Side-chain replacements in a minibinder against MarR

The target is the regulatory protein MarR from Clostridium pasteurianum: MDKKILFNKLITFTASVERTVQELSKDAKPDMVTPVQFSILQYITINKLVTLSQISHCEDISMSNASREIKKLENMDLIEKIDDIEDKRKQFIRLSRNGEIIMNTAFSHIESRFLNIINKLCENNLEDIYNAIDLLNHSLFIR

The starting binder is a helical design of 63 residues: DEEIDRLLRKVRRRFPRQGFFVMYIVYKMREEGASDEEIIETIVFFYELFSSQDERGLEELRQ

Computed backbone of the complex, before any changes:
Amino acid sequence: MDKKILFNKLITFTASVERTVQELSKDAKPDMVTPVQFSILQYITINKLVTLSQISHCEDISMSNASREIKKLENMDLIEKIDDIEDKRKQFIRLSRNGEIIMNTAFSHIESRFLNIINKLCENNLEDIYNAIDLLNHSLFIR
Amino acid sequence: DEEIDRLLRKVRRRFPRQGFFVMYIVYKMREEGASDEEIIETIVFFYELFSSQDERGLEELRQ
């Protein structure tokens, strides 16, 4: 085996991985939200319960801009605010039920696109791919 | 975790399309009980992968 050919094949493989990630991620944003709003919804989804300050910091936007976007998302019934009446200094933000549905749908696009790719393969091909990934993880890739 | 938030911000700012994929992966890893260290390593891996392809493309354009 020419080791230079193997090296070049690995380089091509990494480019293919990146291209596949882009394809899996394509068109996941719902039309009803802006890119900033979708970014905020993603952050809330993975952290479940957040403050306005956390959103401002993680999205790199001002507190006033974050407040404005949260008001819009609340009006769209995609998030809800949780006020502690006994401690008015604490307000938390989470997805509403509709926000959960929309974000689950958006994430499911990744899974659907992956399934579209693999549904064209026979079972032997799937097992070969599974074993090849294991081989790479235990040989060429640093864990 | 503040480190995870910081790393995700870096990925999403530089690679907005691929950033959504990383958010999905982090979401799934948290559901499966992955440690913060495992999540950090995964985010760094994707950031380095995406960075290497971006720099290669820029180098090709400059020639």
């Amino acid at each position: 085996m020419d080791k230079k050919i193997l090296f070049n094949k690995l380089i091509t493989f990494t480019a293919s991985v990146e291209r596949t990630v882009q394809e899996l991620s394509k068109d996941a944003k719902p039309d009803m939200v802006t890119p900033v709003q979708f970014s905020i919804l993603q952050y809330i989804t993975i952290n479940k319960l957040v403050t306005l300050s956390q959103i401002s910091h993680c999205e790199d936007i001002s507190m006033s801009n974050a407040s404005r976007e949260i008001k819009k998302l609340e009006n769209m019934d995609l998030i809800e605010k949780i006020d502690d009446i006994e401690d008015k200094r604490k307000q938390f933000i989470r997805l509403s039920r509709n926000g959960e549905i929309i974000m689950n749908t958006a994430f499911s696009h990744i899974e659907s696109r992956f399934l579209n790719i693999i549904n064209k393969l026979c079972e032997n091909n799937l097992e070969d791919i599974y074993n090849a990934i294991d081989l790479l993880n235990h040989s060429l890739f640093i864990r | 975790d503040e480190e995870i938030d910081r790393l995700l911000r870096k990925v999403r700012r530089r690679f907005p399309r691929q950033g959504f994929f990383v958010m999905y992966i982090v979401y799934k890893m948290r559901e499966e009980g992955a440690s913060d260290e495992e999540i950090i390593e995964t985010i760094v891996f994707f950031y380095e992968l995406f960075s290497s392809q971006d720099e290669r493309g820029l180098e090709e354009l400059r020639q």

The site is largely helical. Binder helix 2 lies against a mostly nonpolar surface that includes target Val21, Phe38, Ile46, Phe107 and Ile110. Helix 1 faces target Tyr43 and the stretch from His57 to Asp60, while helix 3 meets target Thr14, Ala15 and Glu18.

All structures and changes in binding described here come from computation, not from experiment. Every replacement is in the binder and is judged against the baseline, the best design so far.

Trial 1. Q: What does Gln53→Leu do? A: Predicted binding is reduced. On helix 3, Gln53 hydrogen-bonds to target Thr14 and rests against Ala15 and Glu18. Leucine keeps that packing but has no polar group for the hydrogen bond, which probably explains the loss. The starting design remains the baseline.

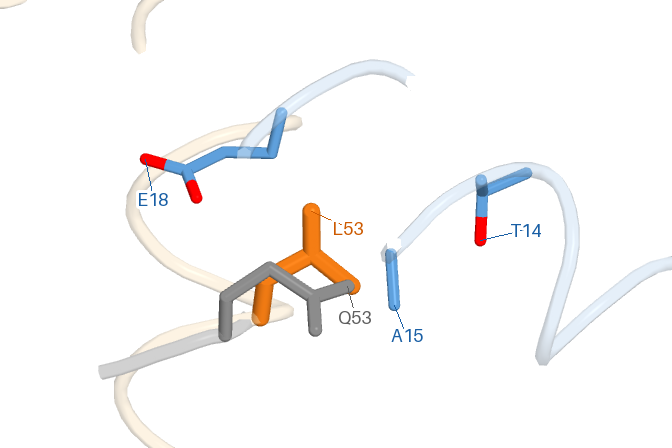
Gln53→Leu beside target Thr14, Ala15 and Glu18, with the old side chain gray, the new one orange and target residues blue. Throughout, dashed lines are the polar contacts of just the one model drawn; the discussion ignores those that don't recur across predictions.

Trial 2. Q: How does Arg17→Lys compare? A: Predicted binding is unchanged. Arg17, on helix 2, only grazes target Gln22 and Ser25, and lysine grazes Ser25. Exchanging positive side chains at this margin seems to matter little, and the baseline stands.

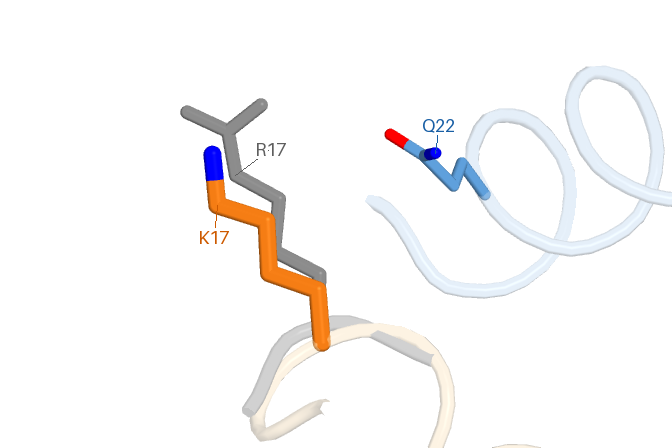
Arg17→Lys near target Gln22.

Trial 3. Q: What follows from Asp5→Val + Arg13→His + Phe20→Met + Tyr24→His? A: A large predicted loss, with no reliable bound pose. In the baseline, Asp5 hydrogen-bonds to target Tyr43 and Arg13 pairs with target Asp60. Binder Phe20 and Tyr24 cover target Phe107 and Ile110, with Tyr24 also bonding to Glu111. Polar links and aromatic packing may both suffer, but their shares cannot be separated. The set is dropped.

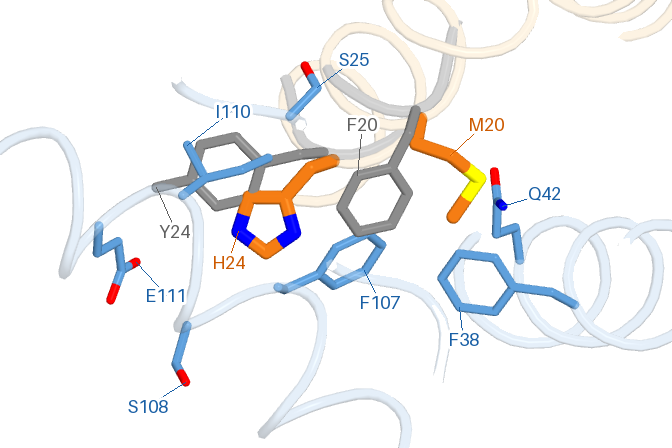
Phe20→Met and Tyr24→His, overlaid on the baseline pose, with target Phe38, Phe107, Ile110 and Glu111.

Trial 4. Q: What is the effect of Arg17→Gly + Tyr27→Trp + Arg30→Lys + Gln53→Leu? A: The variant ranks about level and is not adopted. Gly17 stays peripheral, and Trp27 covers target Thr45, Ile46 and Phe107 as tyrosine did. Lys30 keeps the hydrogen bond to target Asn47 but trades the one to Ile46's backbone for packing. Leu53 again loses the bond to target Thr14. Since that replacement alone is a predicted loss, the others may be compensating.

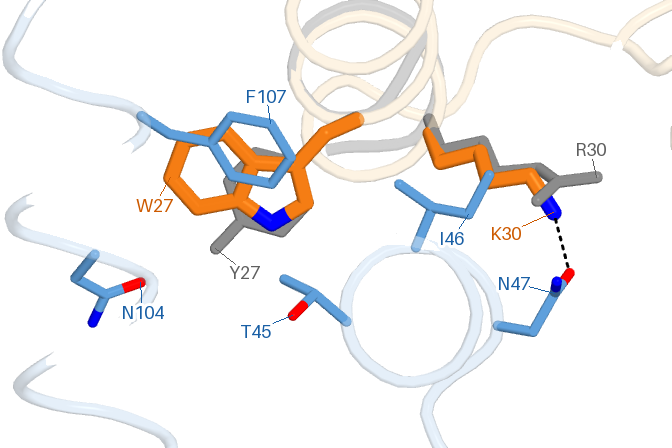
Tyr27→Trp and Arg30→Lys with target Thr45, Ile46, Asn47 and Phe107.

Trial 5. Q: How does the binder fare with Arg12→Tyr + Phe20→Trp + Arg30→Lys + Arg56→Gln? A: It ranks far lower, and its placement is uncertain. Tyrosine cannot reproduce Arg12's salt bridge to target Glu59, and tryptophan may be too large for Phe20's space among target Phe38, Gln42 and Ile110. These are likelier causes than Lys30, tolerated in trial 4, or the loss of peripheral Arg56. Nothing is kept.

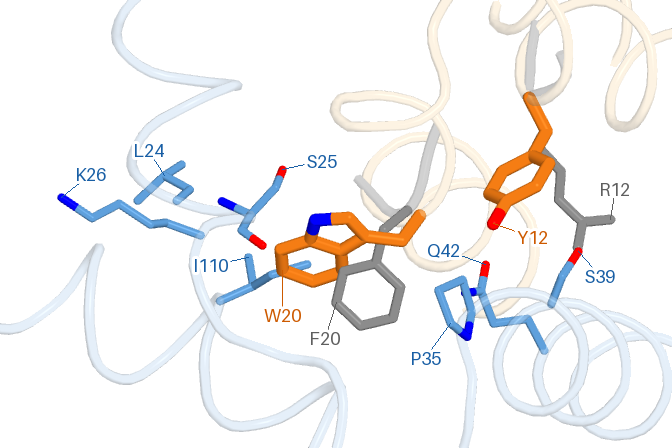
Phe20→Trp and Arg12→Tyr, overlaid on the baseline pose, with target Ser25, Ser39, Gln42 and Ile110.

Trial 6. Q: What comes of Leu8→Thr + Arg12→Gln + Phe21→Asp + Tyr24→Phe? A: Predicted binding is greatly reduced, and no dependable pose emerges. Aspartate puts a charge where Phe21 lay against nonpolar target Val21 and Ile110. Gln12 lacks the charge to pair with target Glu59, and Phe24 lacks the hydroxyl that bonded to target Glu111. Leu8 only skimmed target Ile46. Several causes are plausible, and the baseline holds.

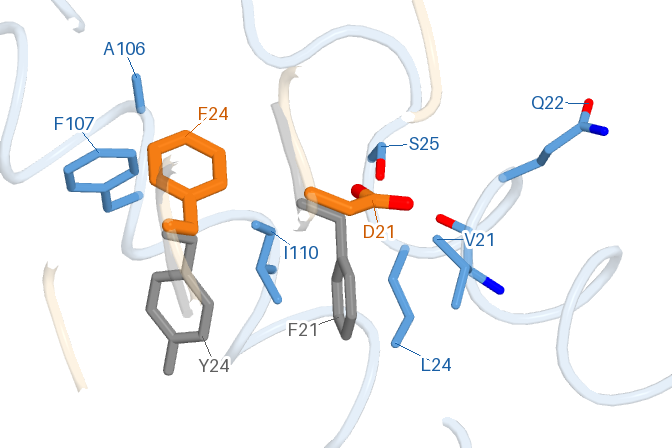
Phe21→Asp and Tyr24→Phe, overlaid on the baseline pose, with target Val21, Phe107 and Ile110.

Trial 7. Q: Where does Gln18→Met + Phe20→Ile + Tyr27→His + Arg30→Lys rank? A: Far lower, without a trustworthy pose. Methionine gives up Gln18's hydrogen bond to target Glu18. Ile20 and His27 are smaller than the aromatics they replace on either side of target Phe107, so poorer packing is a reasonable guess. The set is discarded.

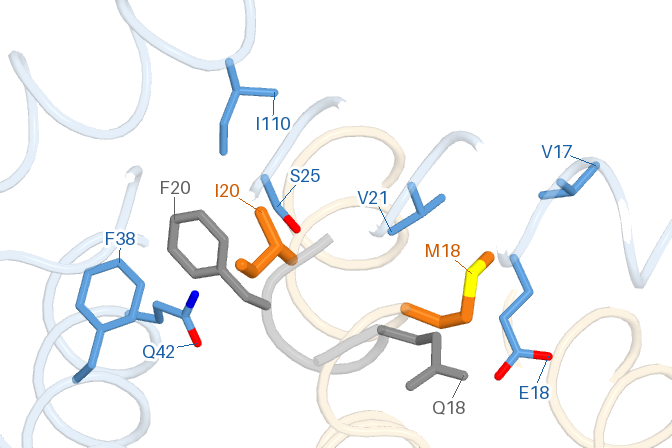
Phe20→Ile and Gln18→Met with target Glu18, Val21, Phe38 and Ile110.

Trial 8. Q: What does Gly19→Tyr do? A: It is predicted to strengthen binding. Gly19, on helix 2, has no lasting target contact, and tyrosine only brushes target Ser39 and Gln42. However, binder Arg12 trades its hydrogen bonds with target Ser39 for one to the Cys58 backbone and adds a salt bridge to Asp60, while binder Phe21 loses contact with target Ile110. The benefit may be indirect, through Arg12's shift or a helix steadied by replacing flexible glycine. This becomes the baseline.

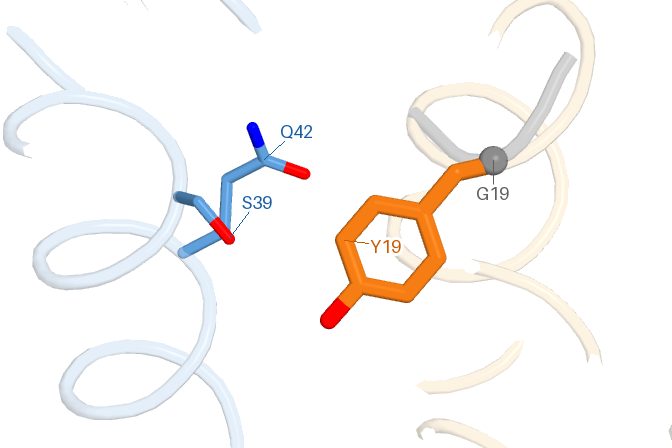
Gly19→Tyr beside target Ser39 and Gln42.

Trial 9. Q: What happens with Arg17→Lys + Gln18→Glu + Tyr27→Trp + Arg30→Lys? A: The result is a predicted gain. Lys17 rests on target Gln22 as arginine did. Binder Glu18 hydrogen-bonds to that glutamine instead of target Glu18, now an uncomfortably close like charge. Trp27 adds packing on target Ile46 but loses the hydrogen bond to Asn104 that Tyr27 makes in the current baseline. Lys30 leans on target Ile46 without arginine's hydrogen bonds.

Elsewhere, binder Phe21 regains target Ile110, binder Met23 reaches target Phe107, and binder Glu31 pairs with target Lys48. Fuller packing may outweigh the polar costs, though no single replacement can be credited. All four enter the baseline.

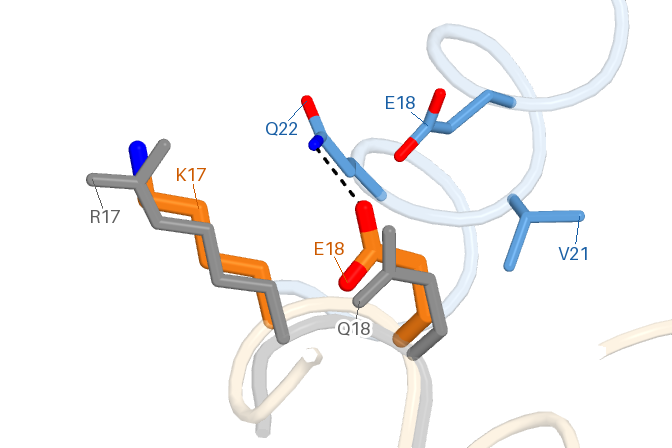
Gln18→Glu and Arg17→Lys with target Glu18, Val21 and Gln22.

Trial 10. Q: How does Asp5→Glu + Tyr19→Ser + Trp27→Met + Phe50→Leu compare? A: It is predicted to weaken binding greatly, and the bound arrangement is unresolved. Three aromatics go at once: Tyr19, Trp27 on target Thr45, Ile46 and Phe107, and Phe50 on target Glu18. The longer Glu5 may also fit target Tyr43 less well. Lost bulk is a plausible cause, and none of these is retained.

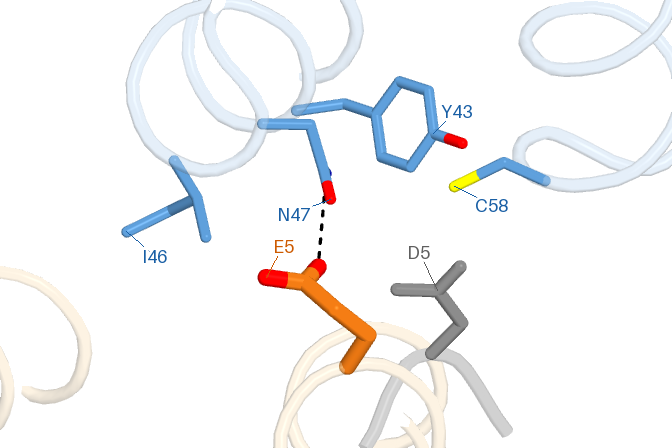
Asp5→Glu with target Tyr43, Ile46, Asn47 and Cys58.

Trial 11. Q: What is the effect of Lys17→Glu? A: Predicted binding stays about the same. Glutamate keeps the packing on target Gln22 and adds a hydrogen bond to it. An exposed bond may offer little over bonding to water, and this position appears indifferent to charge. Lys17 stays.

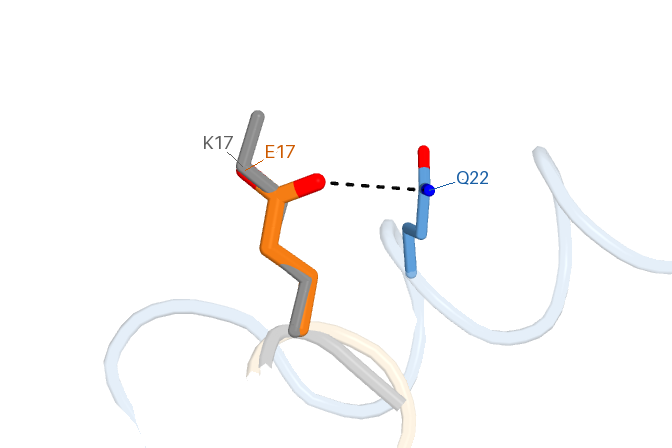
Lys17→Glu beside target Gln22.

Trial 12. Q: What does Ser52→Gly do? A: There is no appreciable predicted change. Neither residue makes sustained contact with the target from this spot on helix 3, so there is apparently little to lose. The baseline keeps serine.

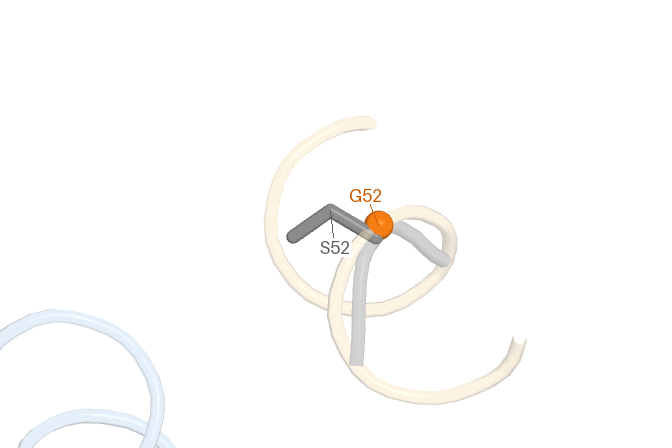
Ser52→Gly, with no target residue near enough to show.

Trial 13. Q: How does Gly57→Ala fare? A: It ranks about the same. Alanine generally suits a helix better, but neither residue engages the target steadily. Binder Gln53 loses its packing on target Thr14 without evident cost. Gly57 remains.

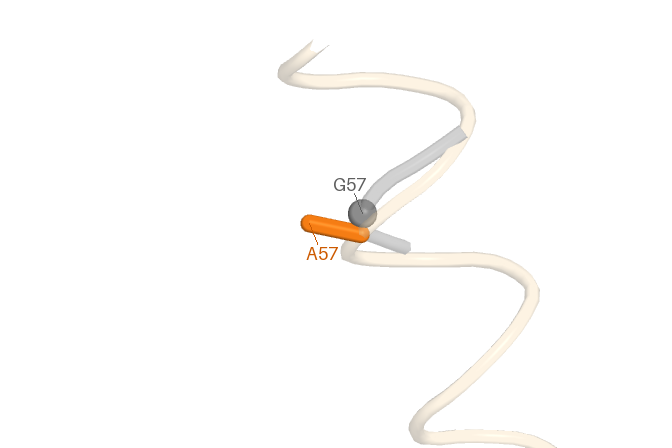
Gly57→Ala, with no target residue within drawing range.

Trial 14. Q: What follows from Asp5→Asn + Lys17→Asp + Glu31→Lys + Gln53→Leu? A: Predicted binding is reduced. Asn5 hydrogen-bonds to target Asn47 instead of Tyr43, while Asp17 still rests on target Gln22. Lys31 forfeits the salt bridge to target Lys48, and Leu53 the hydrogen bond to target Thr14. Binder Arg12 also leaves target Asp60 and bonds to Ser39 again. The lost polar links probably add up, and the baseline stands.

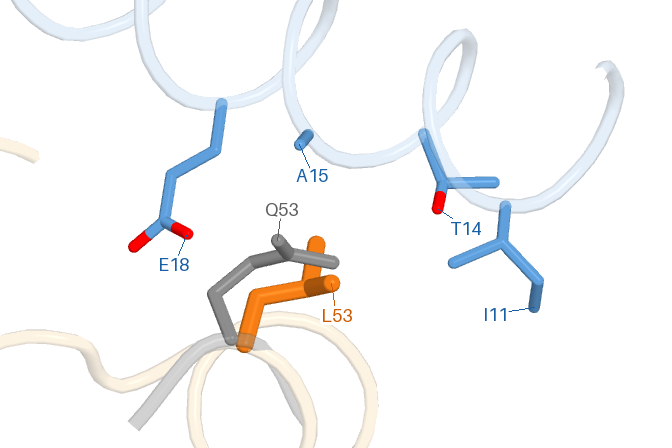
Gln53→Leu with target Ile11, Thr14, Ala15 and Glu18.

Trial 15. Q: Where does Arg9→Gln + Phe20→Trp + Tyr24→Ser + Lys28→Ile rank? A: Far lower, with no convincing pose. In the baseline, Arg9 hydrogen-bonds to target His57, while Tyr24 and Lys28 both hold target Glu111. Serine is probably too short, and isoleucine cannot form a salt bridge. Trp20 may also crowd the nonpolar surface, though its effect is not isolated. The set is dropped.

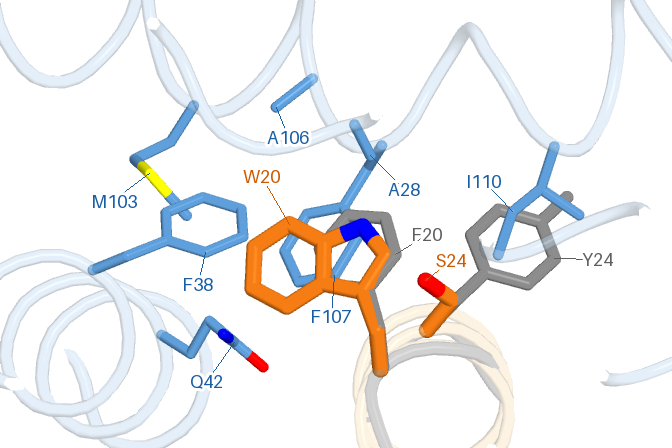
Phe20→Trp and Tyr24→Ser, overlaid on the baseline pose, with target Phe38, Gln42, Phe107 and Ile110.

Trial 16. Q: What comes of Asp5→Asn + Arg13→Lys + Tyr19→Ala + Gln53→Leu? A: A predicted loss, so the baseline holds. Lys13 only grazes target Asp60, where arginine formed a salt bridge, and Ala19 has no lasting contact. Asn5, Leu53 and Arg12 behave as in trial 14. That variant retains Tyr19, so Arg12's shift need not come from losing the ring. The shared Asn5 and Leu53 may contribute to both losses.

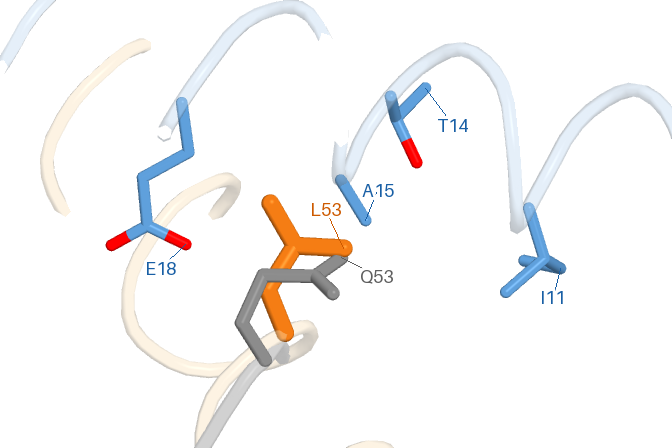
Gln53→Leu beside target Ile11, Thr14, Ala15 and Glu18.

The best design overall comes from trial 9 and carries Arg17→Lys + Gln18→Glu + Gly19→Tyr + Tyr27→Trp + Arg30→Lys. It ranks higher than the start, and its interface is predicted with confidence.

Its sequence is: DEEIDRLLRKVRRRFPKEYFFVMYIVWKMKEEGASDEEIIETIVFFYELFSSQDERGLEELRQ

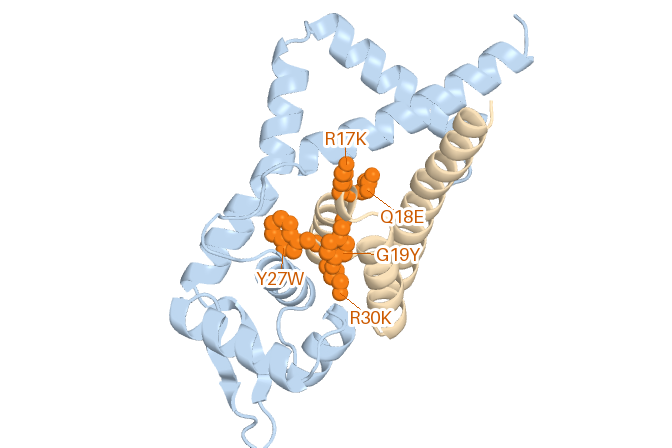
The final complex, with the target pale blue, the binder pale orange and side chains that differ from the start as orange spheres.

The predictions favor a nonpolar core on binder helix 2, with Phe20, Phe21, Met23, Tyr24 and Trp27 covering target Val21, Phe38, Ile46, Phe107 and Ile110. They also favor Tyr19 over glycine beside that core. Around it, they favor binder Arg9 at target His57, Arg12 and Arg13 at acidic target Glu59 and Asp60, and Asp5 at target Tyr43. Binder Tyr24 and Lys28 complement target Glu111, binder Glu31 complements target Lys48, and binder Gln53 supplies a hydrogen bond to target Thr14. Binder positions 17, 52 and 57 tolerate the changes tried.

The predictions argue against shrinking the core aromatics, putting charge among them or stripping polar partners from the rim. Every variant that replaces Phe20, Tyr24 or Arg12 ranks far lower, but always alongside other replacements, so those individual preferences remain inferences.